Our target is Kbp, a bacterial potassium-binding protein, and our binder is a nanobody.

The target sequence, possibly only part of the protein: MKGLGLSIDGLSVSYNSQTDLATVRGQVQSQADKEKIVLAIGNVDHVAQVDDQMTVATPEPESKFYTVKSGDNLSKISKEYYGDPNQYNKIFEANRPLLKNADDIFPGQVLRIPA

The starting nanobody: QVQLVESGGGSVQAGGSLRLSCAASGSTYSINAMAWFRQAPGKGREGVAVIGVRTYYADAVKGRFTISQDNAKNTLYLQMNSLKPEDTAMYYCAASRLLFFKSLKILESQFNYWGQGTQVTVSS

This is the structural model for those sequences.
């Protein structure tokens, strides 16, 4: 549980094993934290859907979520979303610690693409 | 507080194509997934496709139907190719606050908002 970030103070996480639904409630300080928590929970084995009921103390622009396809790398994704393959590190940093290396993405993985 | 309005239904011969649209309006900021459901006469309403964090299709439509969204608009599409008489049904647009991460059954209880439906009739 703690290795997944699910024990963050001030947040409530529940899981329904009959529907494979995780529900997260509480307030986080930033939109980025909210999105990272949602991705961490959604990537846990057996979690199919996430009901994100968190609020953000400091409103910020939302990221887009992208599911990695076969043949993708961060440079290609960066070109698609930003028009510039050289902004790939922006995507990498937005997905730490889920991504440990910029080259280490796999089909089916969900990434946060910051505005 | 969210309104969904479907369009694009109609009659078509088997093997034909149709494209359904669904316009979402109102408080759409809480919508994290959209889906198409269908209900044939005398049957329950079943999930056809959902687009959220990941995209899922019912087995019966895989390879023939494509769900998509207009990124800048709250418009959902269903491109239906190679239509069969068994695709005849009332098609409903639905929206959910849930983030869909993994493949699983598409259930009515997962969706908060519903349109009134558009009829698709496929004749042999």
């Amino acid at each position: 549980m703690k290795g997944l970030g699910l024990s963050i103070d001030g947040l409530s996480v529940s899981y329904n094993s009959q529907t494979d639904l995780a529900t997260v409630r509480g307030q986080v300080q930033s939109q980025a934290d909210k999105e990272k928590i949602v991705l961490a929970i959604g990537n846990v084995d057996h979690v199919a859907q996430v009901d994100d009921q968190m609020t953000v103390a400091t409103p910020e622009p939302e990221s887009k979520f992208y599911t990695v396809k076969s043949g993708d790398n961060l440079s290609k994704i960066s070109k698609e979303y930003y028009g510039d393959p050289n902004q790939y590190n922006k995507i990498f940093e937005a997905n730490r610690p889920l991504l440990k290396n910029a080259d280490d993405i796999f089909p089916g993985q969900v990434l946060r693409i910051p505005a | 507080q969210v309104q969904l309005v479907e369009s694009g239904g109609g009659s078509v011969q088997a093997g034909g194509s149709l494209r359904l649209s669904c316009a979402a309006s109102g408080s759409t900021y809480s919508i994290n997934a959209m889906a198409w459901f269908r209900q044939a006469p005398g049957k329950g309403r079943e999930g056809v496709a959902v687009i959220g964090v990941r995209t899922y299709y019912a087995d019966a439509v895989k390879g023939r139907f494509t769900i998509s969204q207009d990124n800048a608009k709250n418009t959902l599409y269903l491109q239906m190719n190679s239509l069969k008489p068994e695709d005849t049904a009332m098609y409903y647009c639905a929206a959910s606050r849930l983030l869909f991460f993994k493949s699983l059954k598409i259930l009515e209880s997962q969706f908060n908002y519903w349109g009134q439906g558009t009829q698709v009739t496929v004749s042999s």

Numbering runs sequentially along each chain, with no antibody scheme. Every structure and binding effect here is calculated, and none is measured.

The site on Kbp includes a helix bearing V38, L39, G42 and N43, a loop leading to A48, and a strand from Q49 to D52. Other strands contribute F65, T67 and V110. At the start, the nanobody's CDR3 lies along A48 to D51, while its CDR2 meets F65, T67 and V110. Each variant is compared with the best so far, which we'll call the working design.

## Variant 1: I31H and Q110N

We begin with I31H in CDR1 and Q110N in CDR3, and the pair is predicted to boost binding. The isoleucine had no lasting contact. Histidine, flat and polar, rests against Kbp's K64 and F65 and hydrogen-bonds to the S63 backbone, while the binder's S30 gains bonds to target E62. Position 110 only grazes target Q49 either way, so the new CDR1 contacts are the likelier explanation. We keep both swaps.

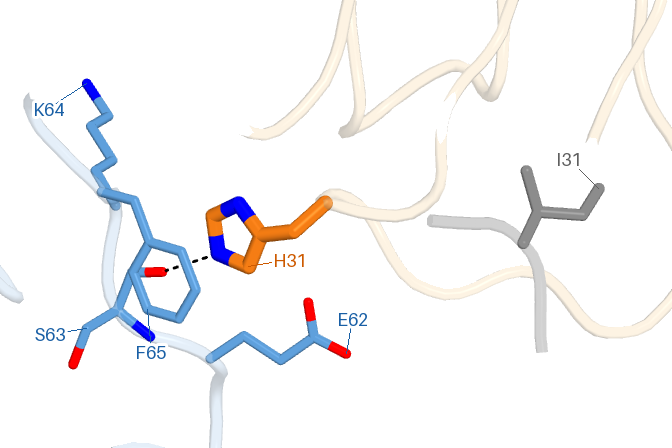
I31H near target E62 to F65, with the old side chain gray, the new one orange and target residues blue. Dashes in these pictures mark polar contacts in a single prediction; the discussion ignores those that don't recur across predictions.

## Variant 2: H31I and R54T

Combining H31I with R54T in CDR2 ranks far lower. The CDR1 contacts we just gained disappear. Threonine also lacks the reach of arginine, losing its hydrogen bond to Kbp's G108 backbone and merely brushing T67. Either loss could contribute, and the working design stays.

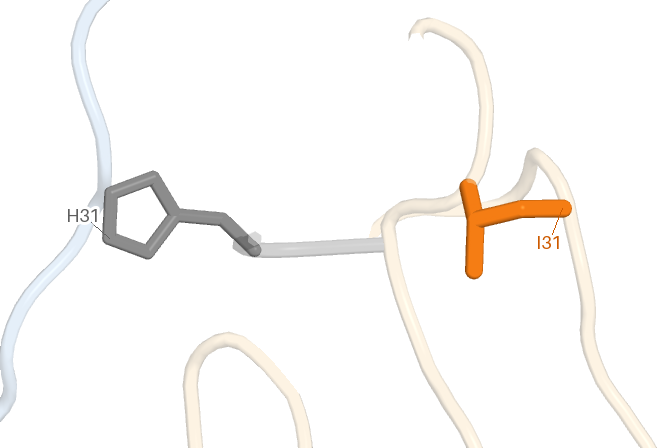
H31I, with no target residue close enough to be drawn.

## Variant 3: Y29K and S103R

The calculation favors Y29K in CDR1 together with S103R in CDR3. The contacts don't explain why. Tyrosine hardly reached Kbp's E62, lysine sits near the like-charged target K34, and neither residue at 103 has a steady partner. Added positive charge might suit the acidic residues around the site, but that is conjecture. Both swaps carry forward.

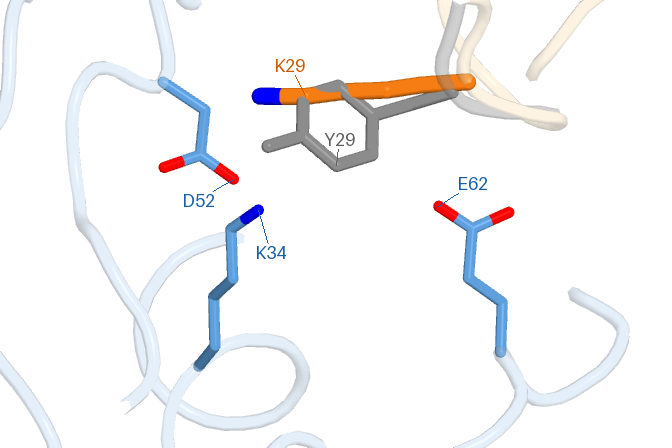
Y29K with target K34, D52 and E62.

## Variant 4: R97Y and K102V

Two CDR3 swaps, R97Y and K102V, are predicted to diminish binding sharply. R97 formed a salt bridge with Kbp's D51, and K102 lay against A48 and hydrogen-bonded to the V47 backbone. Tyrosine has no positive charge, and valine has no side-chain donor. The variant cannot be placed reliably, so we know only what it gives up. We discard it.

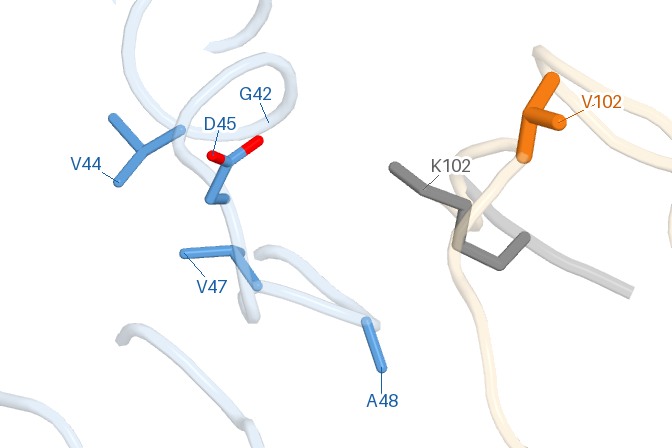
K102V beside target G42, V44, D45, V47 and A48.

## Variant 5: V53F, R54L and L99Y

Now take V53F and R54L in CDR2, with L99Y in CDR3: this variant ranks higher. F53 keeps valine's contact with Kbp's V110 and its backbone bond to T67, and adds contact with F65. Y99 retains the backbone pairing with target V50 and reaches V38 and D52.

Meanwhile, L54 gives up the bond to target G108, and the binder's S30 and H31 lose their hydrogen bonds. The broader surfaces of the two rings plausibly outweigh those losses. All three swaps enter the working design.

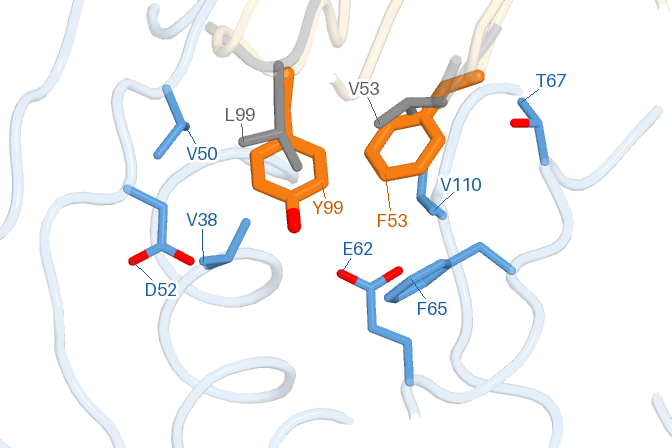
L99Y and V53F among target V38, V50, D52, F65, T67 and V110.

## Variant 6: F53V and F101M

F53V, paired with F101M in CDR3, is disfavored by the calculation. F101 nestles among Kbp's V38, L39, G42, N43, V50 and V110. Of these, methionine keeps only L39 and G42, though the backbone bond to A48 survives. Valine at 53 still reaches the same target residues as phenylalanine, so poorer filling at 101 seems the likelier cost. Neither swap is kept.

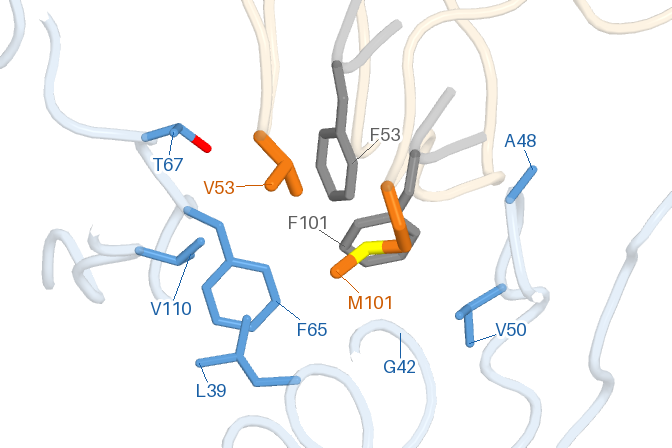
F101M and F53V with target L39, G42, F65, T67 and V110.

## Variant 7: F53Y and F101I

With F53Y and F101I, predicted binding falls steeply, and no dependable model of the complex emerges. Tyrosine adds a hydroxyl to a ring that lay against Kbp's nonpolar F65 and V110. Isoleucine replaces the broad ring at 101 with a shorter, branched shape. Either might spoil the fit, and we keep both phenylalanines.

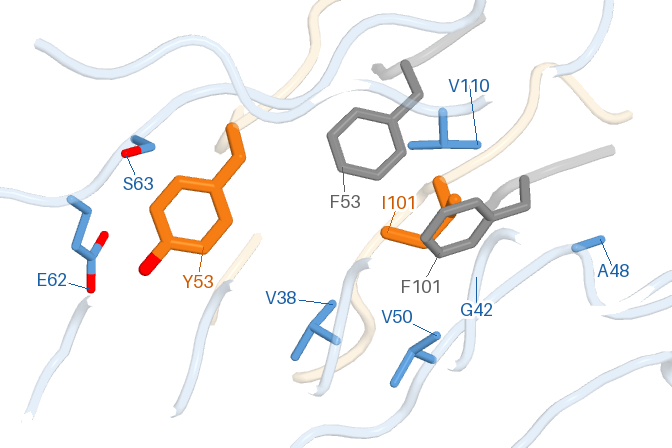
F101I and F53Y near target V38, G42, V50 and V110.

## Variant 8: F100N and K102F

Next come F100N and K102F in CDR3, which rank much lower. Asparagine trades a ring contact with Kbp's Q49 for a hydrogen bond. F102 lies against target A48 and Q49, but loses lysine's contact with D45 and its bonds to the V44 and V47 backbone. The binder also shifts. That loop's carbonyls probably suit an amine better than a ring, so K102 has a plausible role. The working design stands.

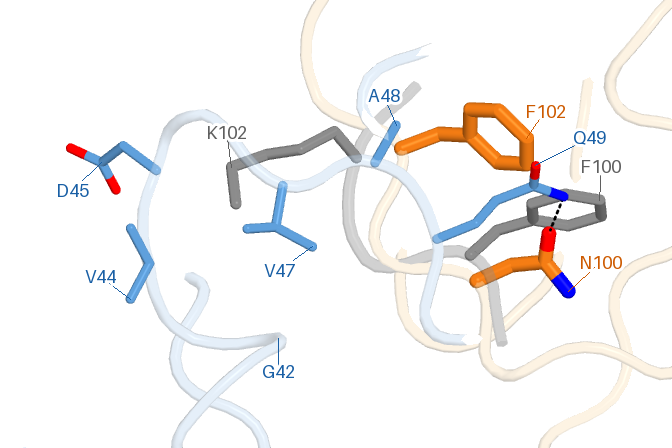
K102F and F100N along target V44, D45, V47, A48 and Q49.

## Variant 9: H31I, Y99L and N110Y

The calculation strongly disfavors the trio H31I, Y99L and N110Y. H31 no longer has a steady contact, and isoleucine makes none either. Y110 gains contact with Kbp's Q49. The visible loss is at 99, where leucine touches and pairs with target V50 but misses V38 and D52. That may contribute, and we leave all three behind.

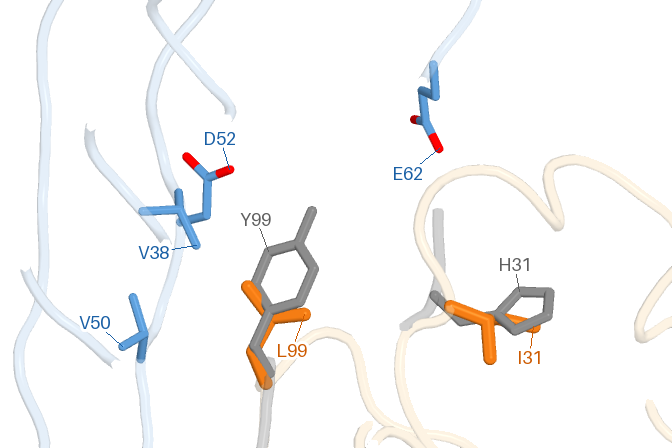
Y99L and H31I with target V38, V50, D52 and E62.

## Variant 10: F101V and R103S

F101V with R103S is predicted to diminish binding greatly. Valine stays by Kbp's G42, V47 and A48, losing the ring's contacts with V38, L39, N43, V50 and V110. It is hydrophobic, but apparently too short. Position 103 has no steady contact before or after, though losing its charge could matter. We retain neither swap.

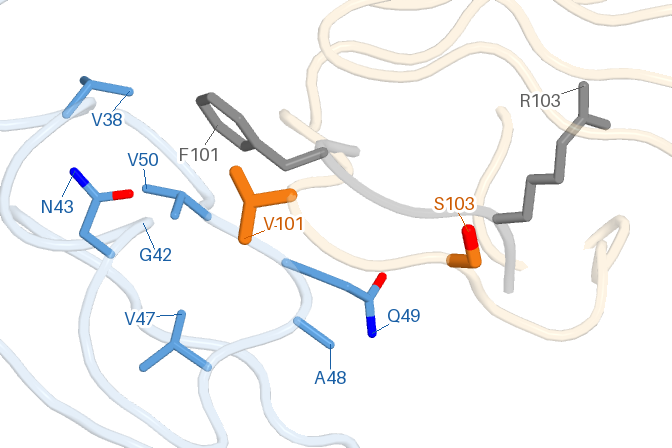
F101V and R103S near target V38, G42, V47, A48 and V50.

## Variant 11: K29N, F101H and L104W

Here we make K29N in CDR1, plus F101H and L104W in CDR3, and the design ranks far lower. In the working design, K29 rests against Kbp's E62, and L104 against A48 and Q49. The swaps remove a charge at 29, add bulk at 104 and put a polar ring into the largely nonpolar pocket around 101. With the placement uncertain, we can't apportion the effect, and we drop all three.

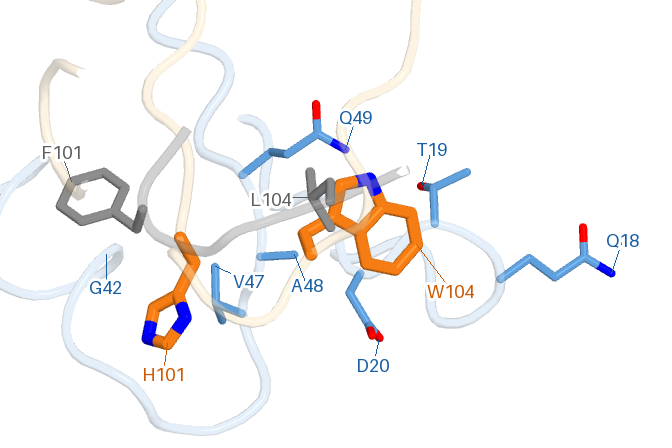
F101H and L104W with target G42, V47, A48 and Q49.

## Variant 12: L54M and Y99L

The pair L54M and Y99L is heavily disfavored by the calculation. Leucine at 54 only skimmed Kbp's T67, and methionine finds no steady partner. At 99, the backbone bond to target V50 remains, but the V38 and D52 contacts go again. This strengthens the case for tyrosine without isolating it. The working design is unchanged.

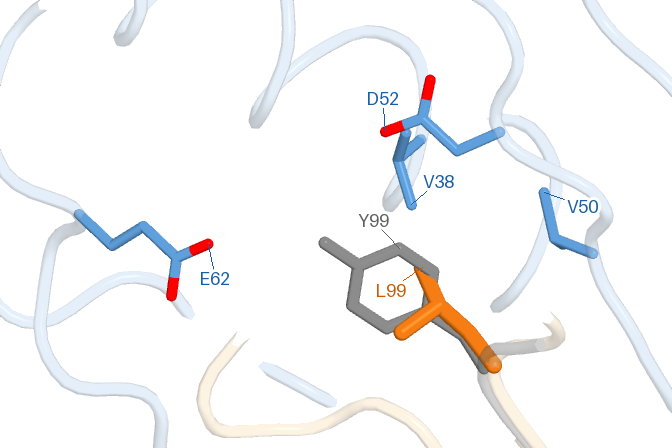
Y99L beside target V38, V50, D52 and E62.

## Variant 13: F101V and N110E

Putting F101V together with N110E brings a large drop in predicted binding. Glutamate gains a hydrogen bond to Kbp's Q49. Valine reaches target V50 this time but still misses V38, L39, N43 and V110, and the binder's F53 loses its backbone bond to T67. A new polar bond seemingly cannot make up for these losses. We pass on both swaps.

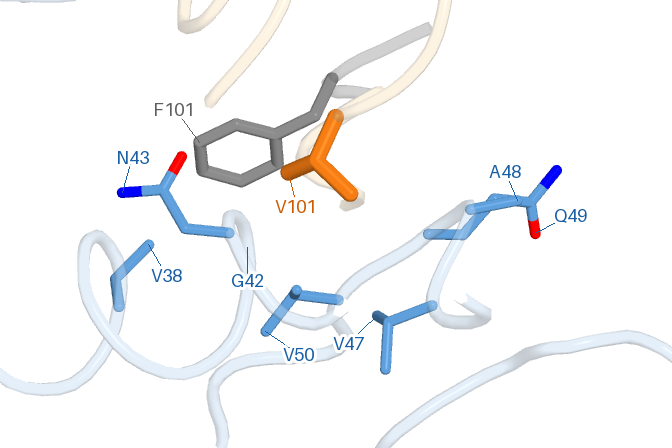
F101V among target V38, G42, N43, V47, A48 and V50.

## Variant 14: Y99V and N110L

Y99V and N110L together rank lower. Valine preserves the backbone pairing with Kbp's V50 but reaches neither V38 nor D52, while position 110 still just brushes Q49. The lost tyrosine contacts are again the likely cost. The drop is milder than in the Y99L variants, so side-chain size alone can't explain the ranking. We keep Y99 and N110.

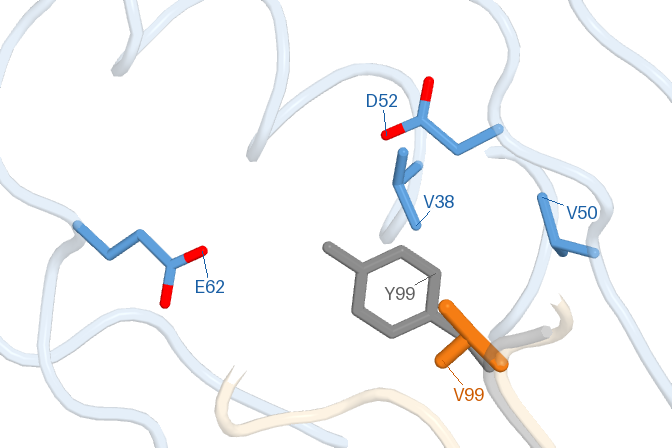
Y99V with target V38, V50, D52 and E62.

## Variant 15: F53M and Y99Q

For F53M with Y99Q, the calculation predicts much weaker binding. One ring lay against Kbp's F65 and V110, and the other against V38 and D52. Both give way to flexible chains, which may cover those surfaces less well. The modelled arrangement is too uncertain to check this, and we set the variant aside.

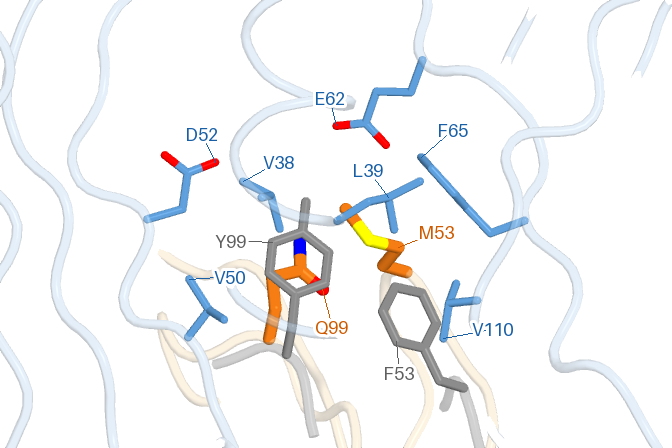
Y99Q and F53M near target V38, V50, D52, F65 and V110.

## Variant 16: L98S and F101H

Within CDR3, L98S plus F101H is strongly disfavored by the calculation. Serine removes most of a side chain that rested against Kbp's D51, and histidine again makes position 101 polar. As in the earlier histidine variant, there is no trustworthy placement. This suggests that a ring alone is not enough at 101, although serine may share the cost. Neither swap carries forward.

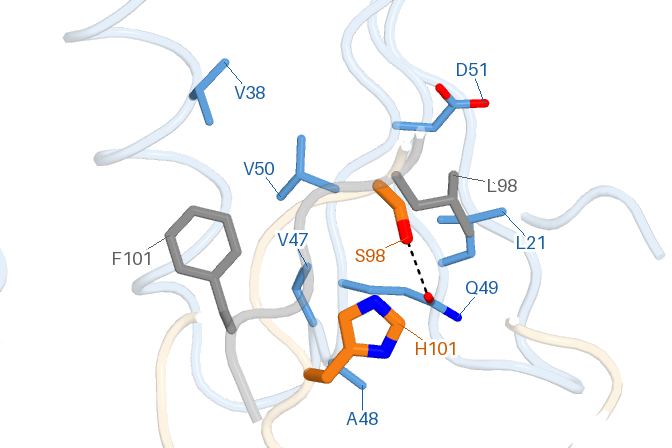
F101H and L98S with target L21, V38, A48, V50 and D51.

## Variant 17: K29Q and Y99N

K29Q with Y99N ranks far lower. Glutamine exchanges contact with Kbp's E62 for a hydrogen bond to K34. Asparagine adds a bond to the target's V50 backbone but loses V38 and D52, and the binder's S30 bonds to E62 again. These extra hydrogen bonds apparently don't compensate for losing the ring and the charge. The working design stays.

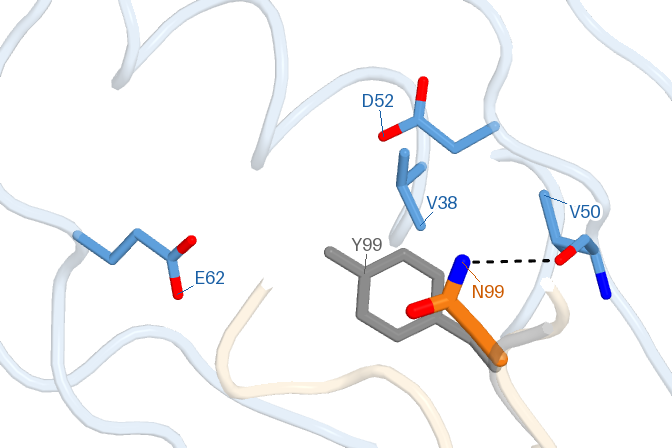
Y99N beside target V38, V50, D52 and E62.

## What Kbp asks of a binder

The best design is variant 5, carrying Y29K, I31H, V53F, R54L, L99Y, S103R and Q110N. It ranks far above the start, and its interface is predicted with confidence.

Its sequence: QVQLVESGGGSVQAGGSLRLSCAASGSTKSHNAMAWFRQAPGKGREGVAVIGFLTYYADAVKGRFTISQDNAKNTLYLQMNSLKPEDTAMYYCAASRLYFFKRLKILESNFNYWGQGTQVTVSS

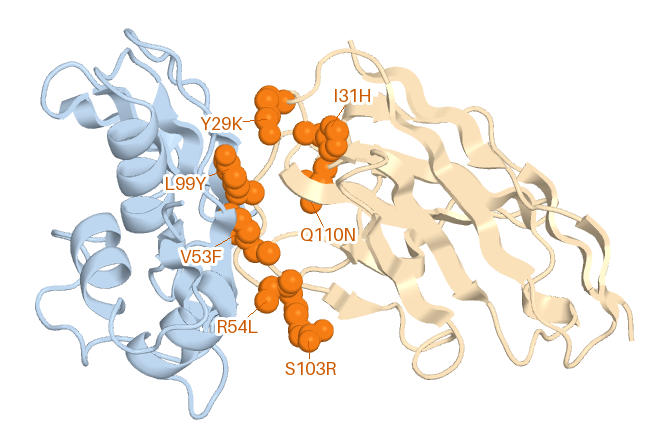
The final complex, with Kbp pale blue, the nanobody pale orange and side chains that differ from the start as orange spheres.

Because swaps always came in groups, the lessons for single positions are inferences. The predictions favor a CDR3 whose backbone pairs with Kbp's A48 and V50, with phenylalanine at 101 filling the pocket formed by target V38, L39, G42, N43, V50 and V110. They favor tyrosine at 99 to span target V38 and D52, and lysine at 102 to bond to the backbone of target V44 and V47.

Around that core, the favored design sets F53 against Kbp's F65 and V110, with a backbone bond to T67. The binder's L98, F100 and L104 cover the target's D51, Q49 and A48, and its K29 meets target E62. The contacts say less about what binder positions 31, 54, 103 and 110 need.

The predictions argue against smaller or more polar side chains at 99 and 101, against a nonpolar residue at 102, and against giving up a well-seated ring for extra hydrogen bonds.